Substitutions in an antibody Fv against an ArsR family transcriptional regulator

Target, an ArsR family transcriptional regulator or one domain of it: MHRKIPLDNQKLFEKIGELSNISKFRIIELTQNKEISITLLAKKANLAFNKCSNYCSELENLNLVMKEKKGKNVFVKSKVNLGKLSSVLNTLSTRL

Starting Fv, with heavy and light chains each numbered sequentially: VH: EVQLVESGGGLVQPGGSLRLSCAASGFTFSKYNMHWVRQAPGKGLEWVGLISPRTGKTIYDPKFQDRATISADNSKNTAYLQMNSLRAEDTAVYYCARDSPNRGLYWGQGTLVTVSS VL: DIQMTQSPSSLSASVGDRVTITCRASRDIYSALNWYQQKPGKAPKVLIYYADSLAEGVPSRFSGSGSGTDYTLTISSLQPEDFATYYCLQNLFLRKTFGQGTKVEIK

Predicted starting complex, target first:
């Protein structure tokens, strides 16, 4: 999937806040800068494959990651940039 | 101006219930999550839970999950906390707070609940 | 859950002293950390949001710093009105977790 789906900074913060599950947040961290197959992602996140796959589907439904099937493998990449959270909050706080 | 006014505190007996109200004004109530936080005398702040008035979704700290219910009435701009099976250790000032992503929590003045026979 | 460990739990200082309070998160919270001041009998009041942004009306002697897991609140020259308890709060997730508090007493 090559279409960029914009996610405004306020909605980004709200969606991340709803992720009370540390493992789901870890998936977003691991996929920040690269596509990773669910198999490798499960290993890196210390999750069983089925649990990792379910979490990725939940994150896709929240529009926080994208999934792309390449042959038999499914790759995951974050749609959000965690490095911009500080800039988002500072920008909002300096408005009148 | 933003105002949060808690009410419904007072003296209750062990085993009883509390039902607290948080009347909000000065902002679009349905746009912000509303939290309940309590503080026992001389102790720190303890998060109880939250509600999204827009969706009705609630999240609780596990220690309160079995006996707390948070609700909201958007027509009255009011959030509620119901807690049952009260014990002496539930004695606390109960605050409601509006969650603003850019400013964190904005707090009401609190209402004291005393659980004593 | 994200645990917030605050230190010290209390301190005594003189007017004019530089006071430093630390808060450590159990994981990176991406500077989503707020500081609150609570005076006896009052509701908490925000001092600092997003680690280092001073809230409106808060004196410039208050400052925040830090990133990742380690955050600091500094009072550059302690005043008598700064007698209070200070709390840190992680603001990354909707579930809120507070530090245990630091009571600042004026000698």
């Amino acid at each position: 999937m090559h279409r960029k789906i914009p996610l405004d900074n306020q909605k980004l913060f709200e969606k991340i806040g709803e992720l009370s599950n540390i493992s789901k947040f870890r998936i977003i961290e691991l996929t920040q800068n690269k596509e990773i197959s669910i198999t490798l992602l499960a290993k890196k996140a210390n999750l069983a494959f089925n649990k990792c796959s379910n979490y990725c589907s939940e994150l896709e439904n929240l529009n926080l990651v994208m999934k792309e099937k390449k042959g038999k493998n499914v790759f995951v990449k974050s749609k959000v940039n965690l490095g911009k959270l500080s800039s988002v909050l500072n920008t909002l706080s300096t408005r009148l | 101006e933003v105002q949060l006014v808690e009410s419904g505190g007072g003296l209750v007996q062990p085993g009883g219930s509390l039902r607290l109200s948080c009347a909000a004004s000065g902002f679009t109530f349905s746009k912000y999550n509303m939290h309940w936080v309590r503080q026992a005398p001389g102790k720190g702040l303890e998060w109880v839970g939250l509600i999204s008035p827009r969706t009705g979704k609630t999240i609780y700290d596990p220690k309160f999950q079995d006996r707390a219910t948070i609700s909201a009435d958007n027509s009255k701009n009011t959030a509620y906390l119901q807690m049952n099976s009260l014990r002496a250790e539930d004695t606390a000032v109960y605050y409601c707070a509006r969650d603003s992503p850019n400013r964190g929590l904005y707090w009401g003045q609190g209402t004291l609940v005393t659980v004593s026979s | 859950d994200i645990q917030m460990t605050q230190s010290p739990s209390s301190l005594s200082a003189s007017v004019g002293d530089r006071v430093t309070i630390t808060c450590r998160a159990s994981r990176d919270i991406y500077s989503a950390l707020n500081w609150y001041q609570q005076k006896p009998g009052k509701a908490p009041k925000v001092l600092i949001y997003y680690a280092d942004s001073l809230a409106e009306g808060v004196p410039s002697r208050f400052s925040g710093s830090g990133s990742g897991t380690d955050y600091t609140l500094t009072i550059s020259s302690l005043q008598p009105e700064d007698f209070a308890t200070y709390y840190c709060l992680q603001n990354l997730f909707l579930r809120k977790t507070f530090g245990q508090g630091t009571k600042v007493e004026i000698k």

All structures and effects below were computed, and none was confirmed by experiment.

The first variant carried light Y49F, at a framework tyrosine that grazed target Ser93. Predicted affinity fell, and the starting design remained the parent. The variant had no reliable pose, and so faint an original contact did not explain why the hydroxyl mattered.

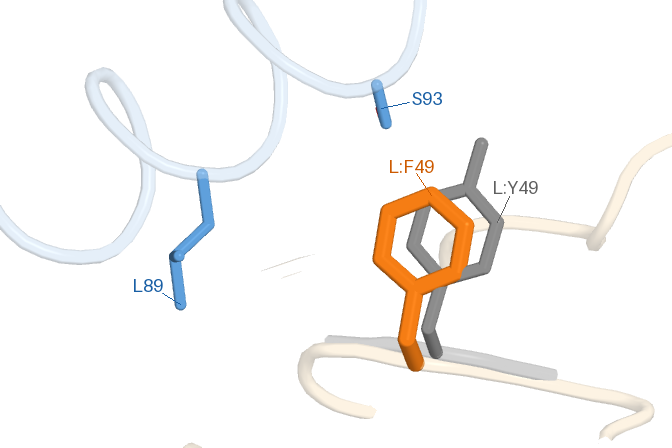
Light Y49F overlaid on the parent pose near target Leu89 and Ser93, with the old side chain gray, the new one orange and target residues blue. Only one of the repeated predictions is pictured each time, with dashes for its possible hydrogen bonds; the text counts only contacts that most of the models share.

Light L94V shortened a CDR-L3 leucine that lay against target Gly17 and Glu18 and made a backbone-to-backbone hydrogen bond with Gly17. The variant came out behind in the prediction, with an uncertain binding mode. Valine, branched close to the backbone, may have lacked the reach to cover this patch.

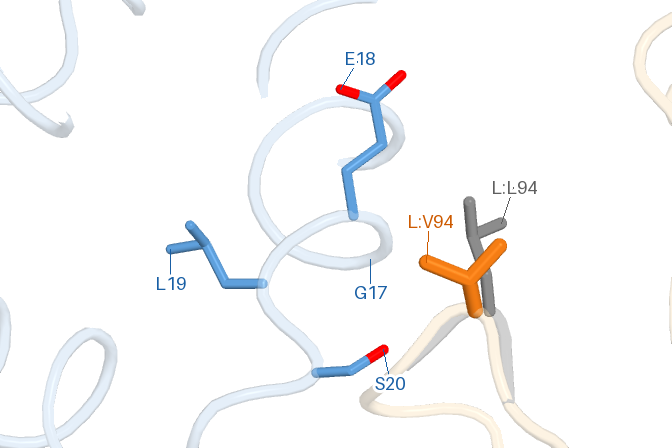
Light L94V overlaid on the parent pose beside target Gly17, Glu18, Leu19 and Ser20.

Light L92Q replaced another CDR-L3 leucine, which rested on target Phe25. The predicted effect was strongly negative, and no dependable complex emerged. A polar amide was probably a poor substitute for hydrocarbon against the phenyl ring.

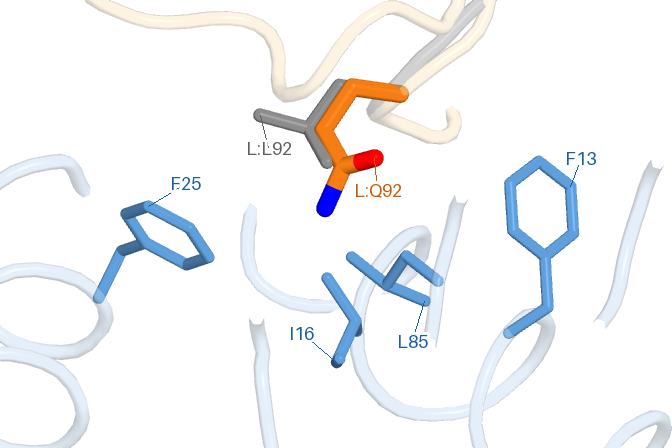
Light L92Q overlaid on the parent pose among target Phe13, Ile16, Phe25 and Leu85.

In CDR-L1, light R27H exchanged an arginine that contacted target Ile22 and Phe25 and formed a salt bridge with Glu29. Predicted affinity rose, and this variant became the parent. Histidine kept the hydrophobic contacts and both packed against and hydrogen-bonded to Glu29, while light Ile2 gained contact with target Ile22. A compact ring with polar nitrogens seemed to suit this boundary between nonpolar and acidic surface, even without the salt bridge.

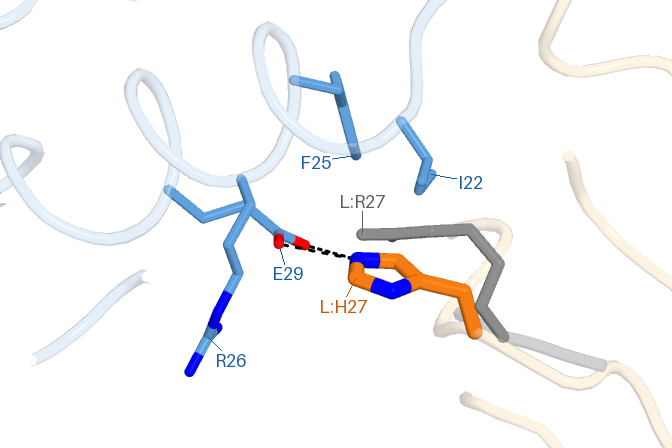
Light R27H with target Ile22, Phe25, Arg26 and Glu29.

Light F93Y added a hydroxyl to a CDR-L3 ring that sat against target Gly17, Ile22 and Phe25. This variant was predicted to bind much more weakly and could not be placed with confidence. The site may have offered the hydroxyl neither room nor a partner.

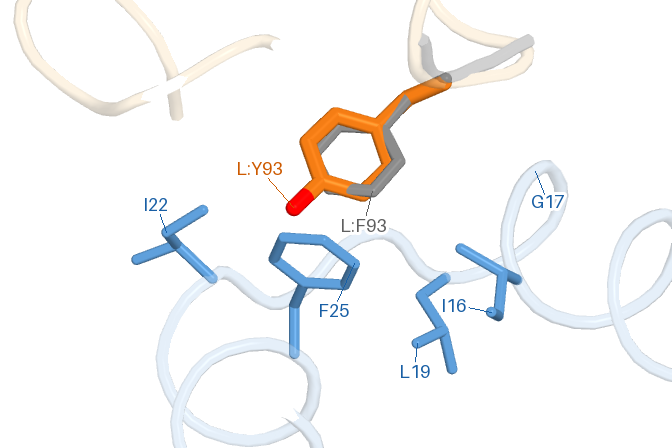
Light F93Y overlaid on the parent pose among target Ile16, Gly17, Leu19, Ile22 and Phe25.

Light Y30L removed a CDR-L1 tyrosine that covered target Phe25, Leu82 and Leu85 and hydrogen-bonded to Glu29. Predicted affinity decreased sharply, leaving no trustworthy pose. Leucine was still hydrophobic but lacked both the flat ring and the hydroxyl, and either could have mattered.

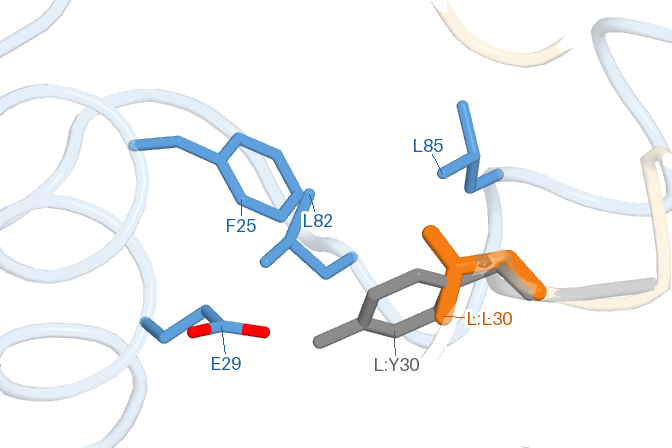
Light Y30L overlaid on the parent pose with target Phe25, Glu29, Leu82 and Leu85.

Heavy P101G changed a CDR-H3 proline that had touched target Phe13 in the starting design but made no consistent contact in the current parent. The predicted effect was negative. Glycine only brushed target Ser93, although heavy Asn102 now met target Asn90 and light Tyr30 gained a backbone hydrogen bond to target Ser86. These gains did not account for the decline; a looser loop with no side chain here may have been responsible.

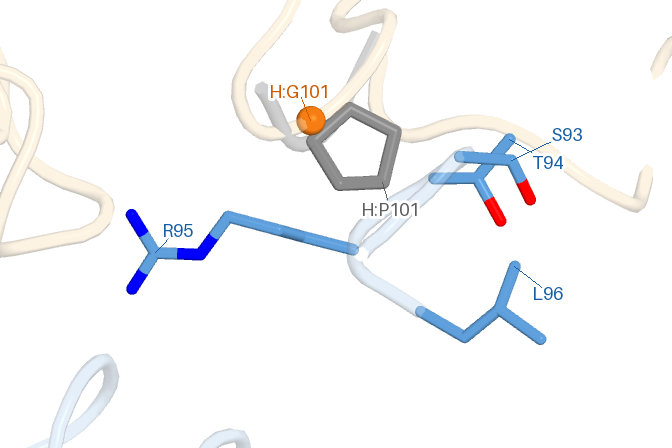
Heavy P101G near target Ser93, Thr94, Arg95 and Leu96.

Heavy K57Y replaced the CDR-H2 lysine that formed a salt bridge with target Glu18. The variant came out far behind in the prediction, and its placement was unreliable. Neutral tyrosine could not supply the charge pairing, the likely cause of the loss.

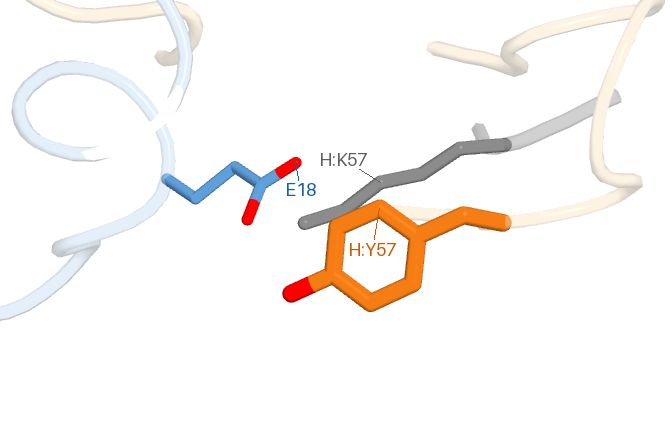
Heavy K57Y with target Glu18.

Heavy K31N altered a CDR-H1 lysine with no persistent target contact. Predicted affinity fell steeply, and no convincing pose was found. The contacts offered no explanation.

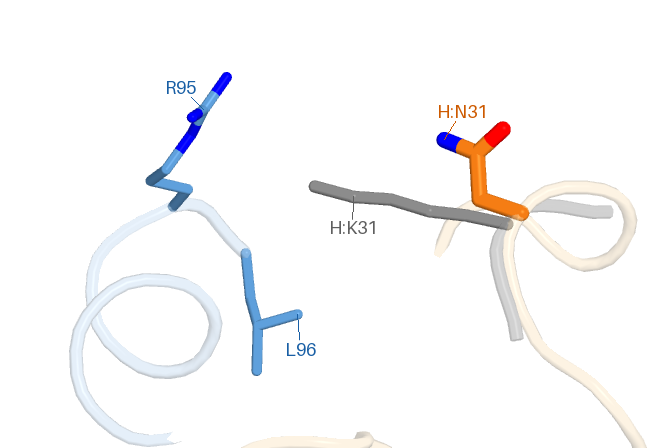
Heavy K31N overlaid on the parent pose near target Arg95 and Leu96.

In CDR-H3, heavy R103N shortened an arginine that leaned on target Leu96. The variant was predicted to bind more weakly. Asparagine held no stable contact, which suggested that arginine's length was needed to reach the end of the target chain.

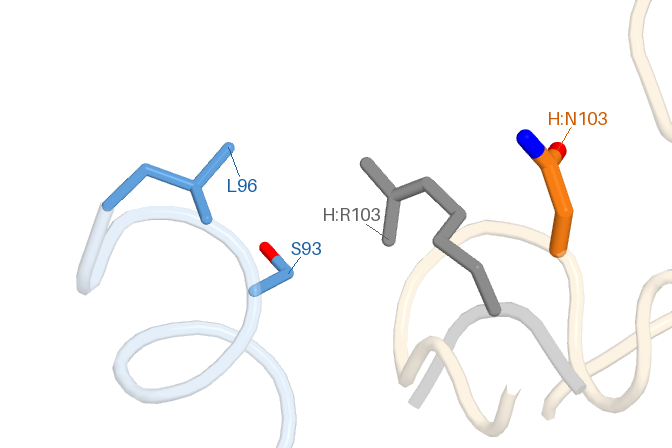
Heavy R103N near target Ser93 and Leu96.

Light L94Y put a phenol in place of the leucine on target Gly17 and Glu18. Predicted affinity decreased. Tyrosine preserved that packing and the backbone bond to Gly17, and light Leu92 picked up target Ile16, but light His27 stopped packing against target Glu29. The ring made no new contact of its own, perhaps leaving too little to offset that loss.

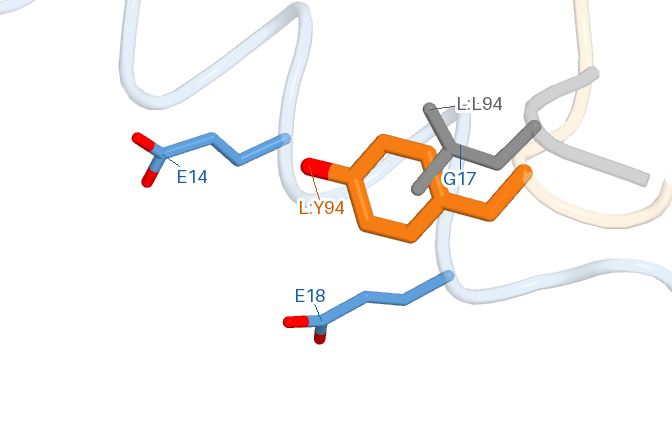
Light L94Y beside target Glu14, Gly17 and Glu18.

Light L94W placed an indole at the same site, where the parent still had leucine against target Gly17 and Glu18. It came out ahead in the prediction and was carried forward as the parent. Tryptophan retained leucine's interactions and added a backbone hydrogen bond to target Ser20. Packing also appeared between heavy Lys57 and target Glu18, light Leu92 and target Ile16, and light Phe93 and target Ser20. Since tyrosine had not helped, the benefit probably came from how the broader indole seated the loop over the small glycine, more than from aromaticity alone.

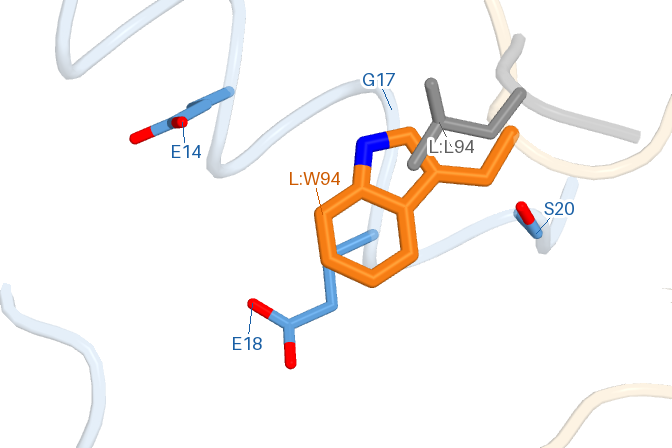
Light L94W beside target Glu14, Gly17, Glu18 and Ser20.

Light H27N replaced the histidine that lay across target Ile22, Phe25 and Glu29 and hydrogen-bonded to the glutamate. The predicted effect was large and negative, with no well-defined pose. Asparagine could also donate a hydrogen bond, but it probably lacked the reach and packing surface that histidine and arginine had provided.

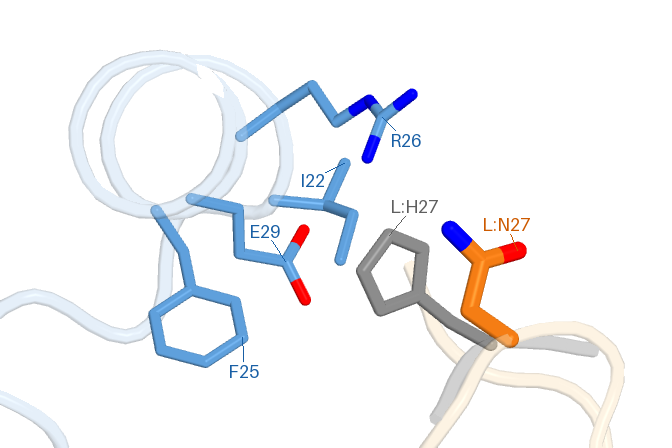
Light H27N overlaid on the parent pose with target Ile22, Phe25, Arg26 and Glu29.

Heavy P101R introduced a long cationic side chain at the CDR-H3 proline, which in this parent rested on target Phe13. Predicted affinity increased, making this the new parent. Arginine packed along target Phe13 and Glu14, hydrogen-bonded to the Phe13 backbone and formed a salt bridge with Glu14. Heavy Lys57 also gained a hydrogen bond to the backbone of target Glu18, while light Tyr50 reached target Phe13 and bonded to the backbone of target Leu85. Unlike glycine, arginine apparently repaid the loss of proline's rigidity by engaging both the nonpolar and the acidic parts of this helix.

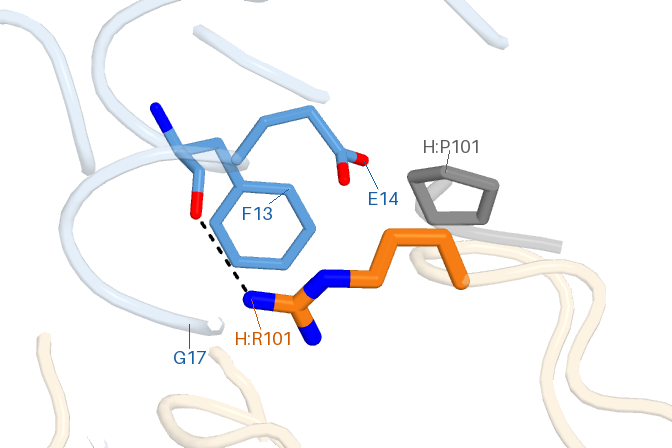
Heavy P101R with target Phe13, Glu14 and Gly17.

Light A32I enlarged a CDR-L1 alanine that only skimmed target Phe13. Predicted affinity was essentially unchanged, and the parent was kept. Isoleucine fitted against target Phe13 and Leu85, but heavy Arg101 lost its packing and salt bridge with target Glu14. The gain and loss may have cancelled.

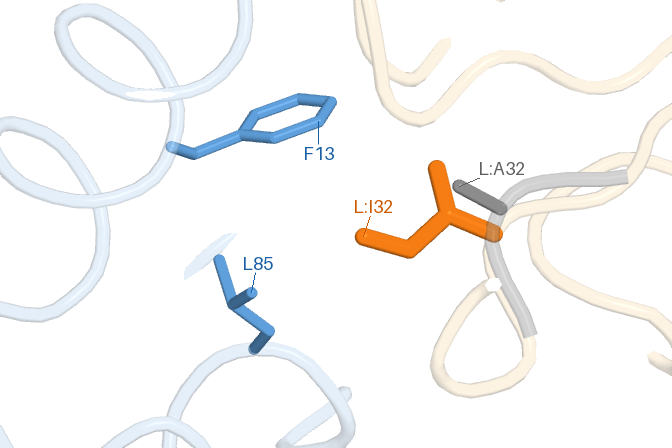
Light A32I with target Phe13 and Leu85.

Light Y30R exchanged the tyrosine that spanned target Phe25, Glu29, Leu82 and Leu85 and hydrogen-bonded to Glu29. The variant was predicted to bind far more weakly, and its pose was unresolved. Arginine might have paired with the glutamate but would have brought charge into a mostly hydrophobic patch. Taken with Y30L, this suggested that the site needed a nonpolar ring and a polar tip together.

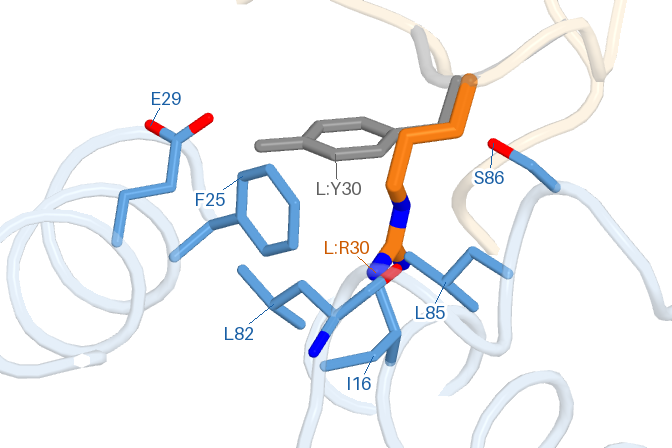
Light Y30R overlaid on the parent pose among target Ile16, Phe25, Glu29, Leu82, Leu85 and Ser86.

In CDR-L2, light S53P replaced a serine in marginal contact with target Leu89. The predicted effect was neutral, so the substitution was not kept. Proline sat more fully against Leu89, but this peripheral contact seemed to add little.

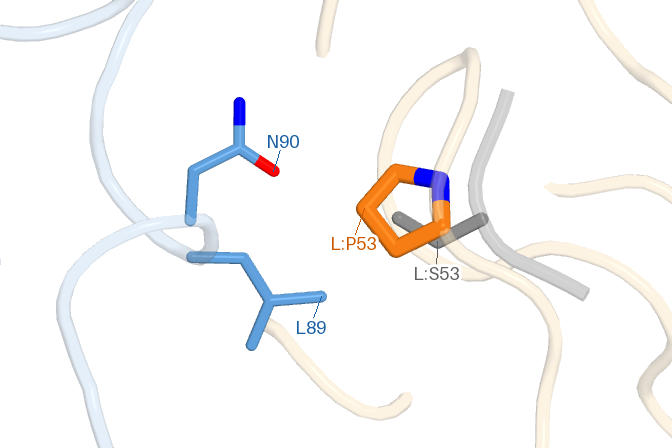
Light S53P near target Leu89 and Asn90.

Light N91H changed a CDR-L3 asparagine that lightly touched target Phe13. Predicted affinity fell heavily. The pose shifted and histidine found no lasting contact. Heavy Lys57 lost its hydrogen bond to the target Glu18 backbone, and heavy Arg101 lost both its bond to the target Phe13 backbone and its packing on Glu14. The larger ring may have disturbed the loop arrangement supporting these interactions.

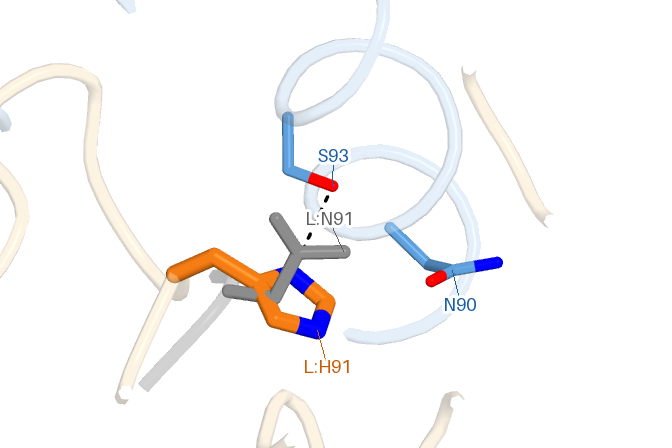
Light N91H near target Asn90 and Ser93, with the parent binder overlaid on the new pose.

The best design combined light R27H, light L94W and heavy P101R. It came out far ahead of the starting design in the prediction, with a confidently modelled interface.

Final Fv: VH: EVQLVESGGGLVQPGGSLRLSCAASGFTFSKYNMHWVRQAPGKGLEWVGLISPRTGKTIYDPKFQDRATISADNSKNTAYLQMNSLRAEDTAVYYCARDSRNRGLYWGQGTLVTVSS VL: DIQMTQSPSSLSASVGDRVTITCRASHDIYSALNWYQQKPGKAPKVLIYYADSLAEGVPSRFSGSGSGTDYTLTISSLQPEDFATYYCLQNLFWRKTFGQGTKVEIK

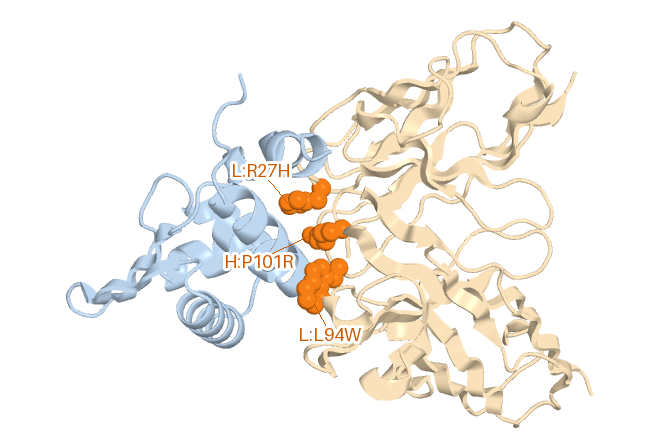
The final complex, with the target pale blue, the binder pale orange and side chains that differ from the start as orange spheres.

Overall, the predictions favored hydrophobic cover for the target's helical face, with matched polar groups at its edges. Target Phe25 and its neighbors Ile16, Ile22, Leu82 and Leu85 were best served by nonpolar light Leu92 and Phe93 together with light Tyr30. Target Glu29 favored rings able to both pack and hydrogen-bond, at light His27 and Tyr30. The stretch from target Gly17 to Ser20 preferred tryptophan at light 94, backed by backbone hydrogen bonds. Target Glu14 and Glu18 favored long positive side chains, heavy Arg101 and Lys57, while light Tyr49 and Tyr50 covered target Leu89.

The predictions argued against adding polarity at light 92 or 93, replacing light Tyr30, putting valine or tyrosine at light 94, using a short amide at light 27 or heavy 103, and removing the charge at heavy 57. Extra packing at light 32 or 53 brought no predicted gain. Sparse contact was also no guarantee of tolerance, since changing light Tyr49, light Asn91 or heavy Lys31 lowered predicted affinity.